Fitting an antibody to a DUF4873 domain

A tryptophan in a loop, flanked by a proline and a pair of arginines, marks this site on a DUF4873 domain-containing protein from Actinomycetes. The binder is an antibody Fv. All structures and changes in binding described here come from computation, not measurement.

Target sequence: MSDDEEGYTGTAELVFDTETVPVEVELRGFFQPIDGRYHWYGRVAANDQVSALVEAGARAALLRTPTGEARGTLTDPDPWRRYRVDGISTPPFQVG

Starting heavy and light chains: VH: QVQLVQSGAEVKKPGASVKVSCKASGYTFTSHYLHWVRQAPGQGLEWMGYITPGAGKTEYNQKFKDRVTMTRDTSTSTVYMELSSLRSEDTAVYYCARISKFYGILDYWGQGTLVTVSS VL: DVVMTQSPLSLPVTLGQPASISCRSSQSLVDDFGDNLLHWFQQRPGQSPRRLIYKASNRASGVPDRFSGSGSGTDFTLKISRVEAEDVGVYYCSQALQLPMTFGGGTKVEIK

In silico complex, binder last:
């Protein structure tokens, strides 16, 4: 089925206003027919530098993978300090 | 090969402290959090907490928070777990284990360190 | 704390026959992404636990295909389709949705 949701798991960078942080991510995405837009989301593997930046007030960053980039919103971490990252429209990874 | 090699067995008296080491190799030390899990003789598994090896931040099971301290030495790729005010019910095998980046599973475990607390 | 209940506590099986182990959690283990954060570990006699199944149904690397996991929400099952001698040991489920991480009491698989 060529219409399956695609994703990306691997290395990436989070580009903040003041610094770029190398990270690992697990991303997924799907096309939402109701709003006509692609939605992508996932986890940033636990990273102390990301935690420090978000605790200091950062809420968003450019997420750059080997095949693309997109601005994402960082939300509250899970109990293992992995932040959720979300975005809409063009994902930061190549879609099939 | 990912390996977690722990320090040897210890015998302690009640009221003492024990410090167990866990040396990591075969991967980038700061890329995974390290957890401690214990197993009393003939019993199941009990999660004690974790440490972030880069920043040294910790999260402890509330059961142990007043008695456990986890630290690390990035220059030797080693984490430590110290448990104070030992009681006989702390007799257990203590494991360090690495959590996977994305699945939340403890994917590699040390060989375990038996700590025996007896008078 | 999330309570994890396994059954049976002891499971004698005949070589070559299937085995089935149940794990029930006191609350749903489904995260914000729809994943079940339920894992299975195997502990052979005298050894450390090793990873077996992650996120309820995914075999970890190096785990034989006779092992499978299923279930969702609060009810989960580990199956061994055809028990071999090397499968003797204690099997634990765990949840990784909430602090503290918690484990089931274990199921001891023995050859009868």

Numbering runs sequentially along each chain. Antibody residues are marked heavy or light; unmarked residues are the target's. Initially, both chains surround that tryptophan, Trp80, and reach across neighbouring strands. Each step mutates the best design so far, called the parent sequence.

Problem: Is there any binding penalty from heavy p.Tyr50Pro with heavy p.Thr58Val, both in CDR-H2?

Solution: Yes, a penalty is predicted. Heavy Tyr50 lies against Trp80 and Arg81 and hydrogen-bonds to Arg81 and the Pro79 backbone, while heavy Thr58 only grazes Arg81. Neither replacement keeps a lasting contact. Losing the ring is the likelier cause, though the mutations are not separated.

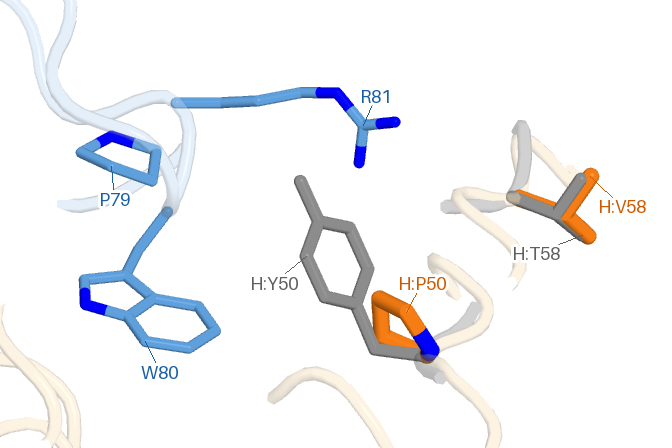
Heavy p.Tyr50Pro and p.Thr58Val near Pro79, Trp80 and Arg81, with old side chains gray, new ones orange and target residues blue. Dashes in these pictures mark polar contacts in a single prediction; only those that persist from model to model count as bonds in the text.

Problem: Does the heavy p.Ala55Ser variant, altered in CDR-H2, bind more tightly than the parent sequence?

Solution: No, about as tightly, by prediction. Heavy Ala55 already touches the helix residue Asp48 and hydrogen-bonds to it through the backbone. Serine adds a side-chain bond, which may merely replace bonds to water.

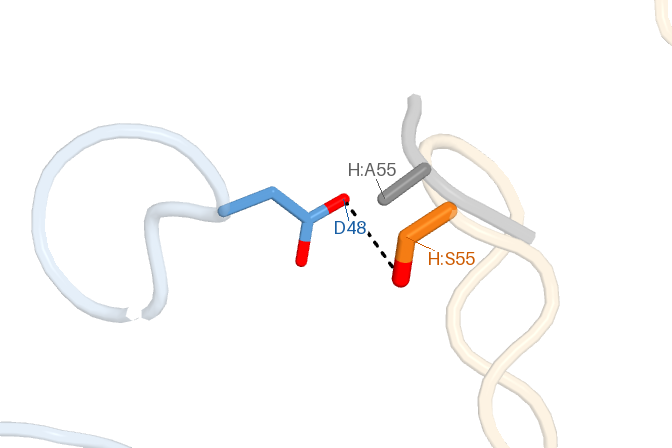
Heavy p.Ala55Ser beside Asp48.

Problem: Do heavy p.Tyr50Leu and light p.Asp35Glu make the antibody stick better?

Solution: No, predicted binding is far worse. The mutations remove the ring beside Trp80 and lengthen the CDR-L1 acid that pairs with Arg28. The variant cannot be placed reliably on the target, so its contacts offer no explanation.

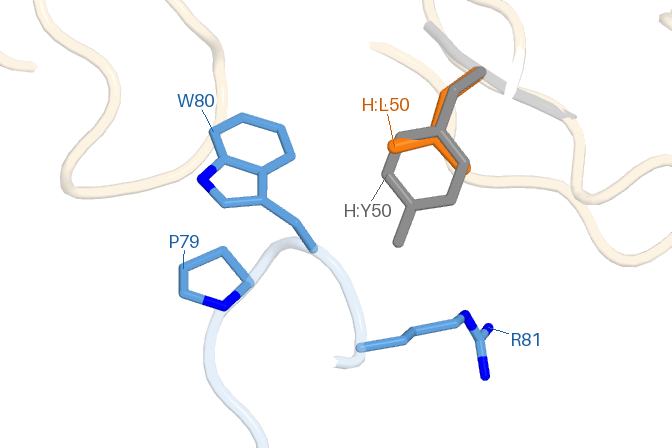
Heavy p.Tyr50Leu laid onto the parent's pose near Pro79, Trp80 and Arg81.

Problem: Would you keep or drop light p.Leu99Ala, in CDR-L3?

Solution: Keep it; predicted binding improves. Light Leu99 touches Pro79 and Trp80, whereas alanine touches only Trp80. The smaller side chain may let the target loop settle more comfortably, though the contacts alone do not show why. This variant becomes the parent sequence.

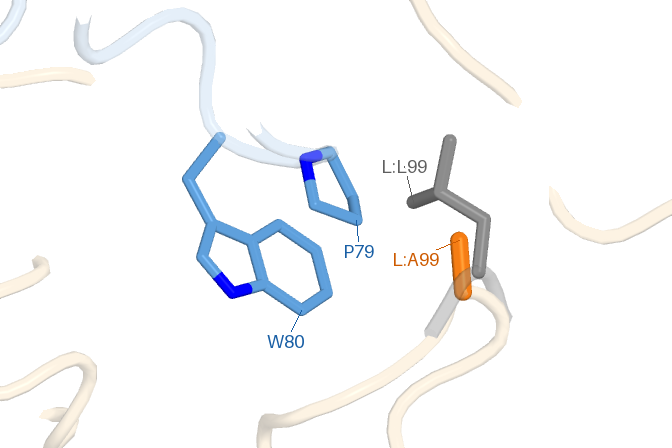
Light p.Leu99Ala beside Pro79 and Trp80.

Problem: Should heavy p.Ile99Leu with light p.Phe33Ala be considered a gain-of-binding variant?

Solution: No, it suffers a large predicted loss. In the parent, heavy Ile99 of CDR-H3 meets Trp80, and light Phe33 of CDR-L1 covers the strand residues Tyr41, Gly42, Arg43 and Arg84. Alanine is probably too small for that surface, but no dependable complex emerges to confirm this.

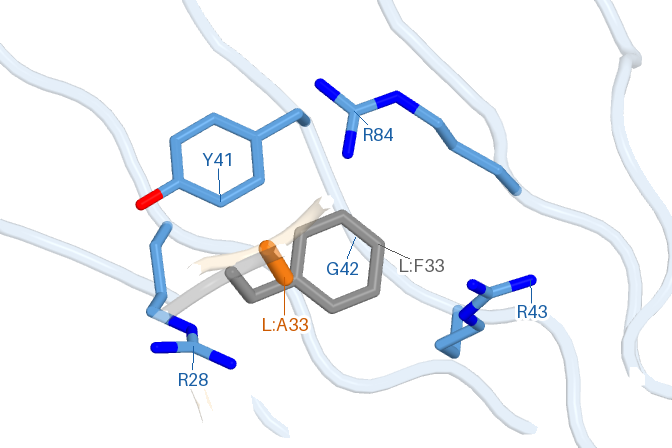
Light p.Phe33Ala with Arg28, Tyr41, Gly42, Arg43 and Arg84.

Problem: Does heavy p.Ser31Trp with light p.Asp35Ser carry a binding penalty?

Solution: Yes, the model predicts one. Heavy Ser31 in CDR-H1 has no regular partner, and tryptophan there only brushes Glu24 and Ala46. Light Ser35 gives up the salt bridge to Arg28, a loss those glancing contacts probably cannot repay.

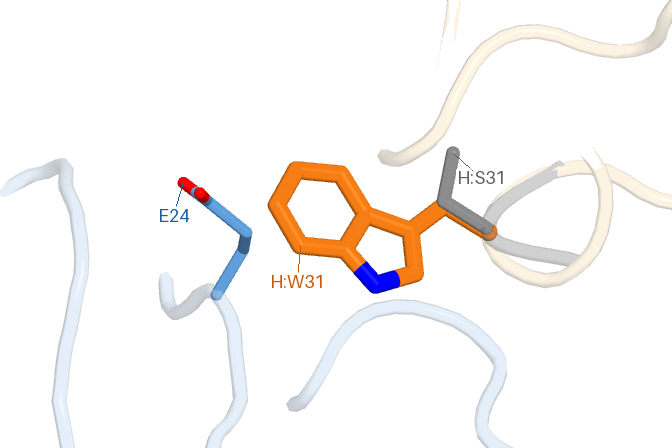
Heavy p.Ser31Trp near Glu24.

Problem: Do heavy p.Phe102Trp and light p.Phe33Leu give tighter binding than the parent sequence?

Solution: No, computed binding is about equal. Heavy Phe102 in CDR-H3 spans Thr9, Glu24, Val25, Glu26 and Ala45; tryptophan keeps Glu24, Ala45 and the backbone bond to Arg82. Light Leu33 covers the same patch as phenylalanine. Light Asp32 gains a salt bridge to Arg43 and a backbone bond to Arg84, while light Asp35 nears the like-charged Glu26. Gains and losses may cancel.

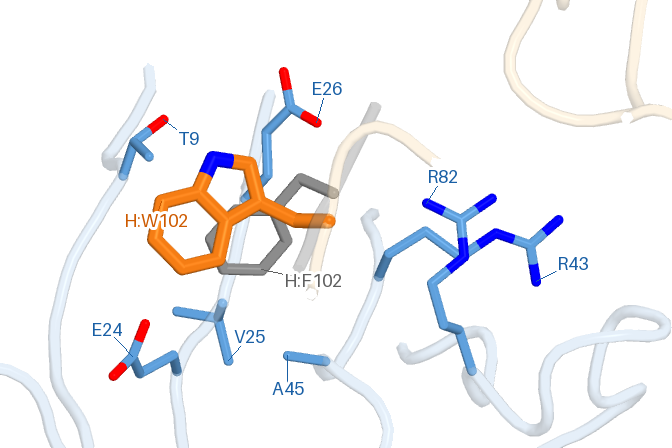
Heavy p.Phe102Trp among Thr9, Glu24, Val25, Glu26, Arg43, Ala45 and Arg82.

Problem: In your view, does heavy p.His35Tyr, in CDR-H1, help the antibody stick?

Solution: No, it makes predicted binding much worse. Heavy His35 sits directly against Trp80, and with tyrosine the model finds no trustworthy arrangement. The longer side chain plausibly takes space that Trp80 needs.

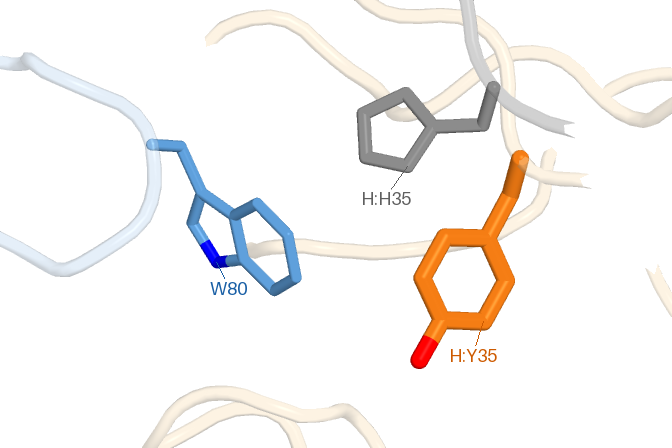
Heavy p.His35Tyr beside Trp80.

Problem: Would you keep or drop heavy p.Ile99Glu with light p.Phe33Tyr?

Solution: Drop it; predicted binding suffers badly. Light Tyr33 retains its patch and adds a hydrogen bond to the Gly42 backbone, and heavy Tyr103 gains one to Glu26. However, heavy Tyr33 loses its bond to Asp48, and light Ala99 leaves Trp80. Heavy Glu99 still touches Trp80, putting a charge where a hydrocarbon was, which may be the main cost.

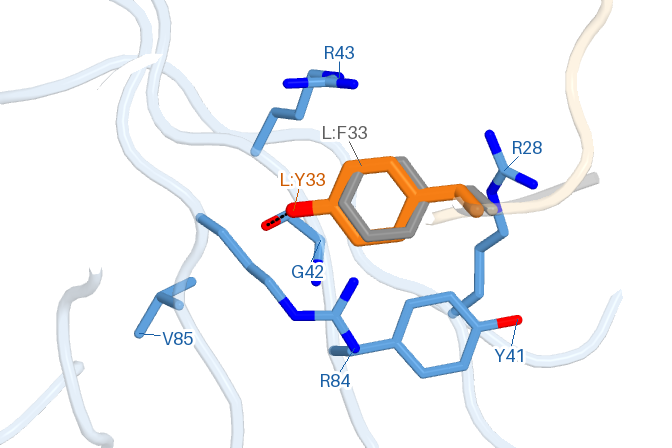
Light p.Phe33Tyr with Arg28, Tyr41, Gly42, Arg43, Arg84 and Val85.

Problem: Do heavy p.Tyr50Leu and heavy p.Lys57Arg, both in CDR-H2, amount to a gain of binding?

Solution: No, they amount to a predicted loss. Heavy Arg57 behaves like the lysine, pairing with Glu55 and sitting near the positive Arg81. Heavy Leu50 keeps Trp80 but loses Arg81 and the Pro79 backbone bond, suggesting that it cannot replace a broad, flat ring.

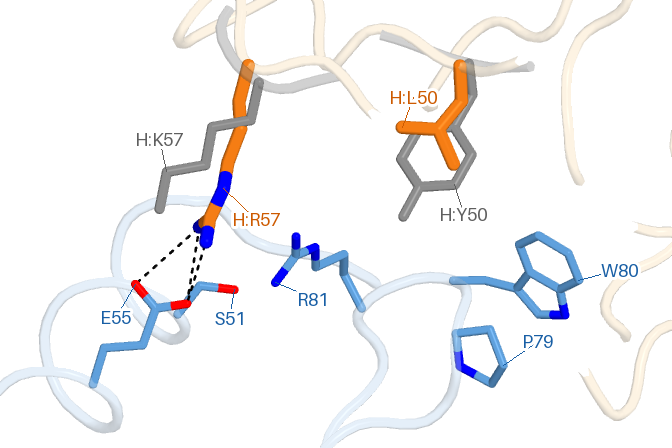
Heavy p.Tyr50Leu and p.Lys57Arg with Ser51, Glu55, Pro79, Trp80 and Arg81.

Problem: Any binding penalty from light p.Asp35Phe?

Solution: Yes, a penalty in the prediction. Phenylalanine rests against Glu26 but cannot form the salt bridge to Arg28, and light Ala99 loses touch with Trp80. With only this mutation present, the result supports an acid opposite Arg28.

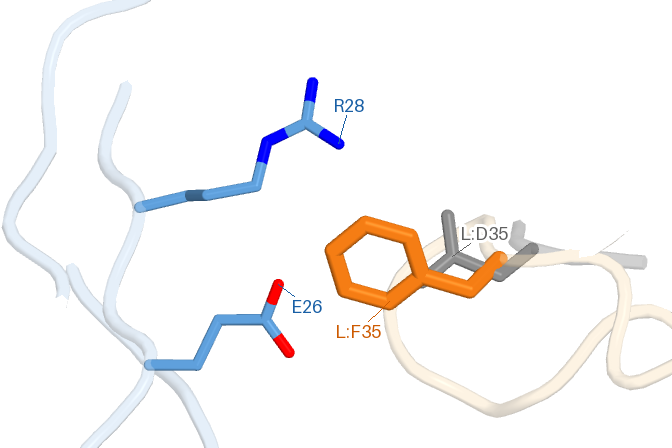
Light p.Asp35Phe near Glu26 and Arg28.

Problem: Does heavy p.Tyr50Phe with heavy p.Gly54Asp bind more tightly than the parent sequence?

Solution: Yes, more tightly, as modelled. Heavy Phe50 gives up the Pro79 bond but stays against Trp80 and Arg81, so the ring seems to matter more than the hydroxyl. In the same CDR, heavy Gly54 hardly reaches Asp48, whereas aspartate contacts it and forms a backbone hydrogen bond despite their like charges. Light Phe33 also gains a backbone bond to Arg28. The credit cannot be divided, and both mutations enter the parent sequence.

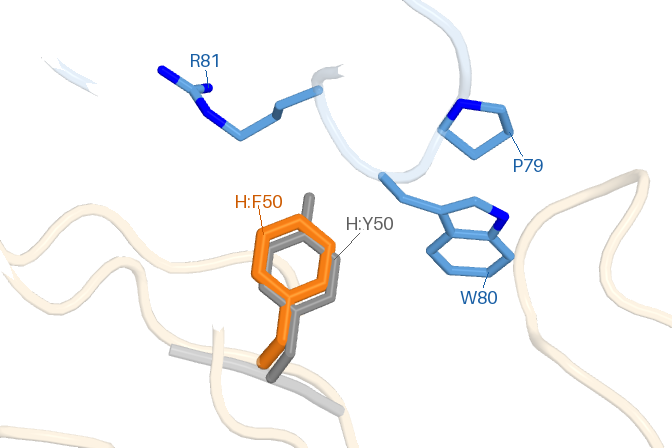
Heavy p.Tyr50Phe beside Pro79, Trp80 and Arg81.

Problem: Do heavy p.Tyr33Arg, in CDR-H1, and light p.Phe33Leu improve the antibody's hold?

Solution: No, predicted binding falls sharply. Heavy Tyr33 touches Ala46 and Arg81 and hydrogen-bonds to Asp48. Arginine forms a salt bridge with Asp48 but brings positive charge next to Arg81. Backbone bonds from heavy Asp54 to Asp48 and light residue 33 to Arg28 disappear, although light Asp31 and light Asp32 gain links to Arg43 and Arg84, respectively. Since light Leu33 was tolerated in an earlier pairing, the arginine is the stronger suspect.

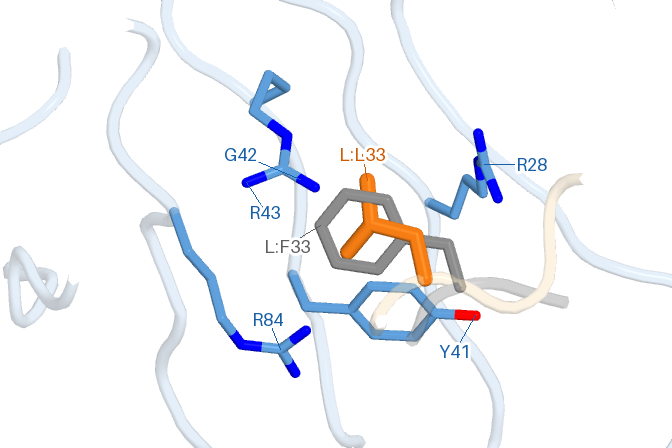
Light p.Phe33Leu with Arg28, Tyr41, Gly42, Arg43 and Arg84.

Problem: Would you keep or drop heavy p.Tyr33Asn with light p.Ala96Ser?

Solution: Keep it; binding is predicted to improve. Heavy Asn33 exchanges the tyrosine's contacts for a hydrogen bond to the Trp80 backbone. In CDR-L3, light Ser96 touches Trp80 and bonds to it through the backbone, just as alanine does. Heavy Lys57 leaves Glu55 and rests along Arg81, their charges no longer close. The asparagine's bond may help anchor the loop, but neither mutation is tested alone. Both join the parent sequence.

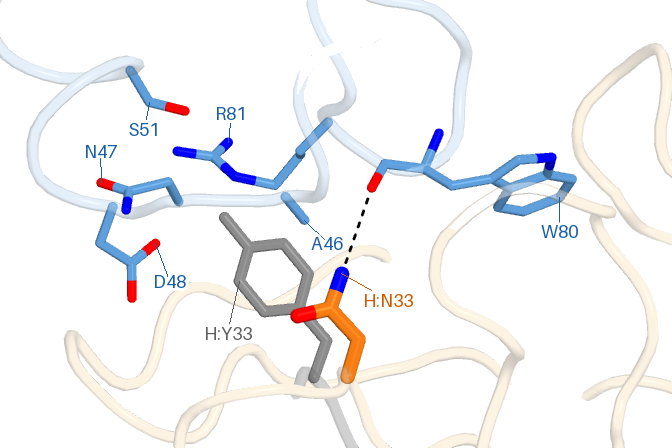
Heavy p.Tyr33Asn among Ala46, Asn47, Asp48, Ser51, Trp80 and Arg81.

Problem: Is heavy p.Asp54Ser with light p.Asp35Glu a gain-of-binding variant?

Solution: No, the prediction is neutral. Heavy Ser54 removes the like-charge pairing with Asp48 and restores a backbone bond that the current parent lacks. Light Glu35 preserves the Arg28 salt bridge. Apparently heavy position 54 need not be acidic, and either acid can serve Arg28 in this background.

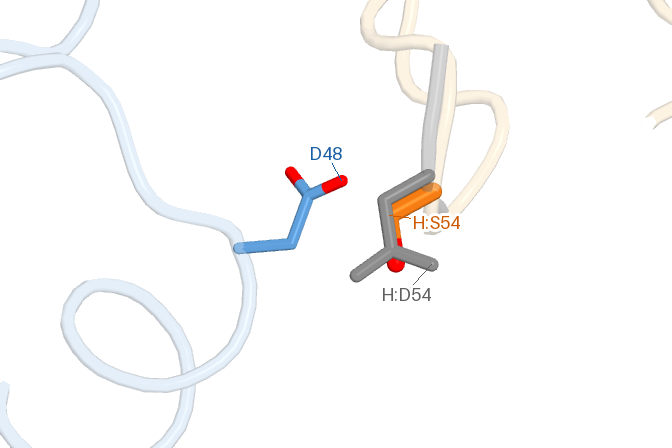
Heavy p.Asp54Ser beside Asp48.

Problem: Is there a binding penalty from heavy p.Phe50Glu with heavy p.Lys101Asp?

Solution: Yes, a large predicted penalty. Heavy Glu50 only skims Pro79 and Trp80, where the ring lay against Trp80 and Arg81. In CDR-H3, heavy Lys101 forms a salt bridge with Glu24; aspartate keeps the neighbouring Ala45 contact but faces Glu24 with a like charge. Both changes plausibly contribute.

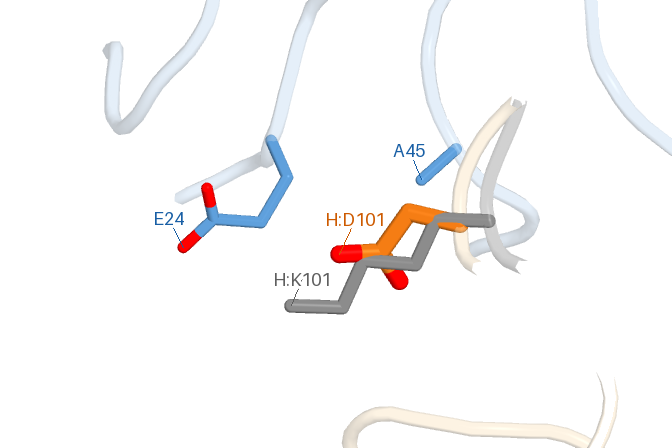
Heavy p.Lys101Asp near Glu24 and Ala45.

Problem: Do heavy p.Phe102Leu and heavy p.Gly104Ala, both in CDR-H3, tighten binding over the parent sequence?

Solution: No, expected binding stays level. Heavy Leu102 loses Thr9 and Glu24 but keeps Val25, Glu26, Ala45 and the backbone bond to Arg82. Heavy Ala104 grazes Trp80 as well as the Arg82 that glycine brushes. Light Asp31 pairs with Arg43, while light Asp35 approaches Glu26. Heavy position 102 appears to accept several bulky hydrophobic shapes.

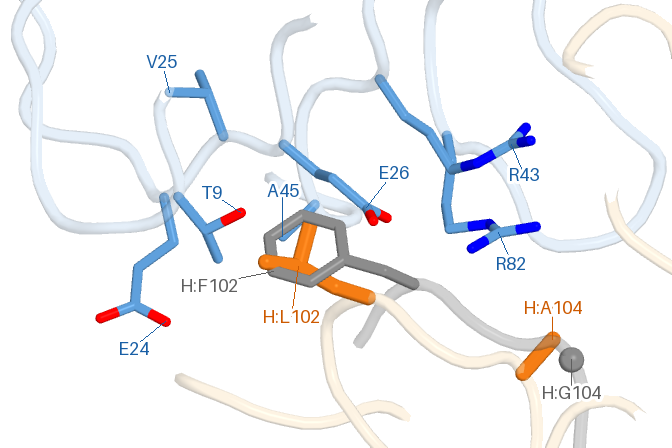
Heavy p.Phe102Leu and p.Gly104Ala with Thr9, Glu24, Val25, Glu26, Arg43, Ala45 and Arg82.

Problem: Do heavy p.Ile99Leu and heavy p.Lys101Asn make the antibody stick better?

Solution: No, they worsen predicted binding. Heavy Leu99 still meets Trp80, but heavy Asn101 retains only Ala45, losing the Glu24 salt bridge. Heavy Phe102 also loses Ala45 and its bond to Arg82. The missing charge is a likely cause, though the leucine may contribute.

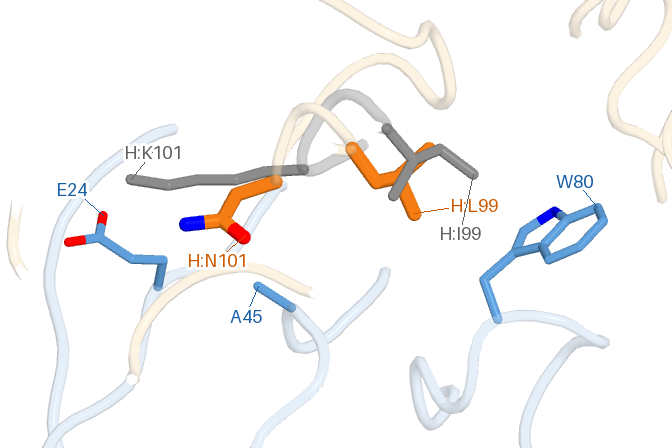
Heavy p.Lys101Asn and p.Ile99Leu with Glu24, Ala45 and Trp80.

The best design overall combines light p.Leu99Ala and p.Ala96Ser with heavy p.Tyr50Phe, p.Gly54Asp and p.Tyr33Asn. Its predicted binding is far better than the starting antibody's, and its interface is modelled with confidence.

Final heavy and light chains: VH: QVQLVQSGAEVKKPGASVKVSCKASGYTFTSHNLHWVRQAPGQGLEWMGFITPDAGKTEYNQKFKDRVTMTRDTSTSTVYMELSSLRSEDTAVYYCARISKFYGILDYWGQGTLVTVSS VL: DVVMTQSPLSLPVTLGQPASISCRSSQSLVDDFGDNLLHWFQQRPGQSPRRLIYKASNRASGVPDRFSGSGSGTDFTLKISRVEAEDVGVYYCSQSLQAPMTFGGGTKVEIK

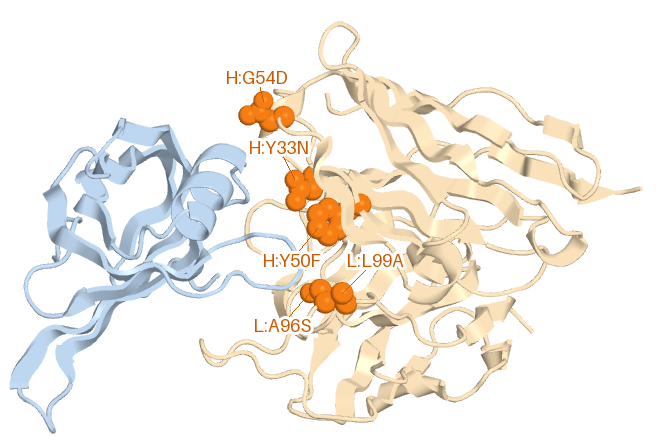
The whole final complex, with the target pale blue, the antibody pale orange and side chains that differ from the start as orange spheres.

Above all, the predictions favor a close-fitting, uncharged pocket for Trp80. Its walls are heavy His35, heavy Trp47 from the framework, an aromatic ring at heavy 50, heavy Ile99, light Met101 and small residues at light 96 and 99. Heavy Asn33 supplies a hydrogen bond to the Trp80 backbone.

Around that pocket, they favor a positive side chain at heavy 101 for Glu24, an acid at light 35 for Arg28, and bulky hydrophobic residues at heavy 102 and light 33 to cover the strands. The best design also pairs light Asp32 with Arg43 and Arg84, and holds Asp48 through heavy positions 52, 54 and 55, where an extra hydrogen bond brings no clear predicted benefit.

They disfavor tyrosine at heavy 35 and phenylalanine at light 35. On evidence from paired mutations, they also argue against losing the ring at heavy 50, placing acids against Trp80, putting arginine at heavy 33 beside Arg81, removing the positive charge at heavy 101 and shrinking light 33 to alanine.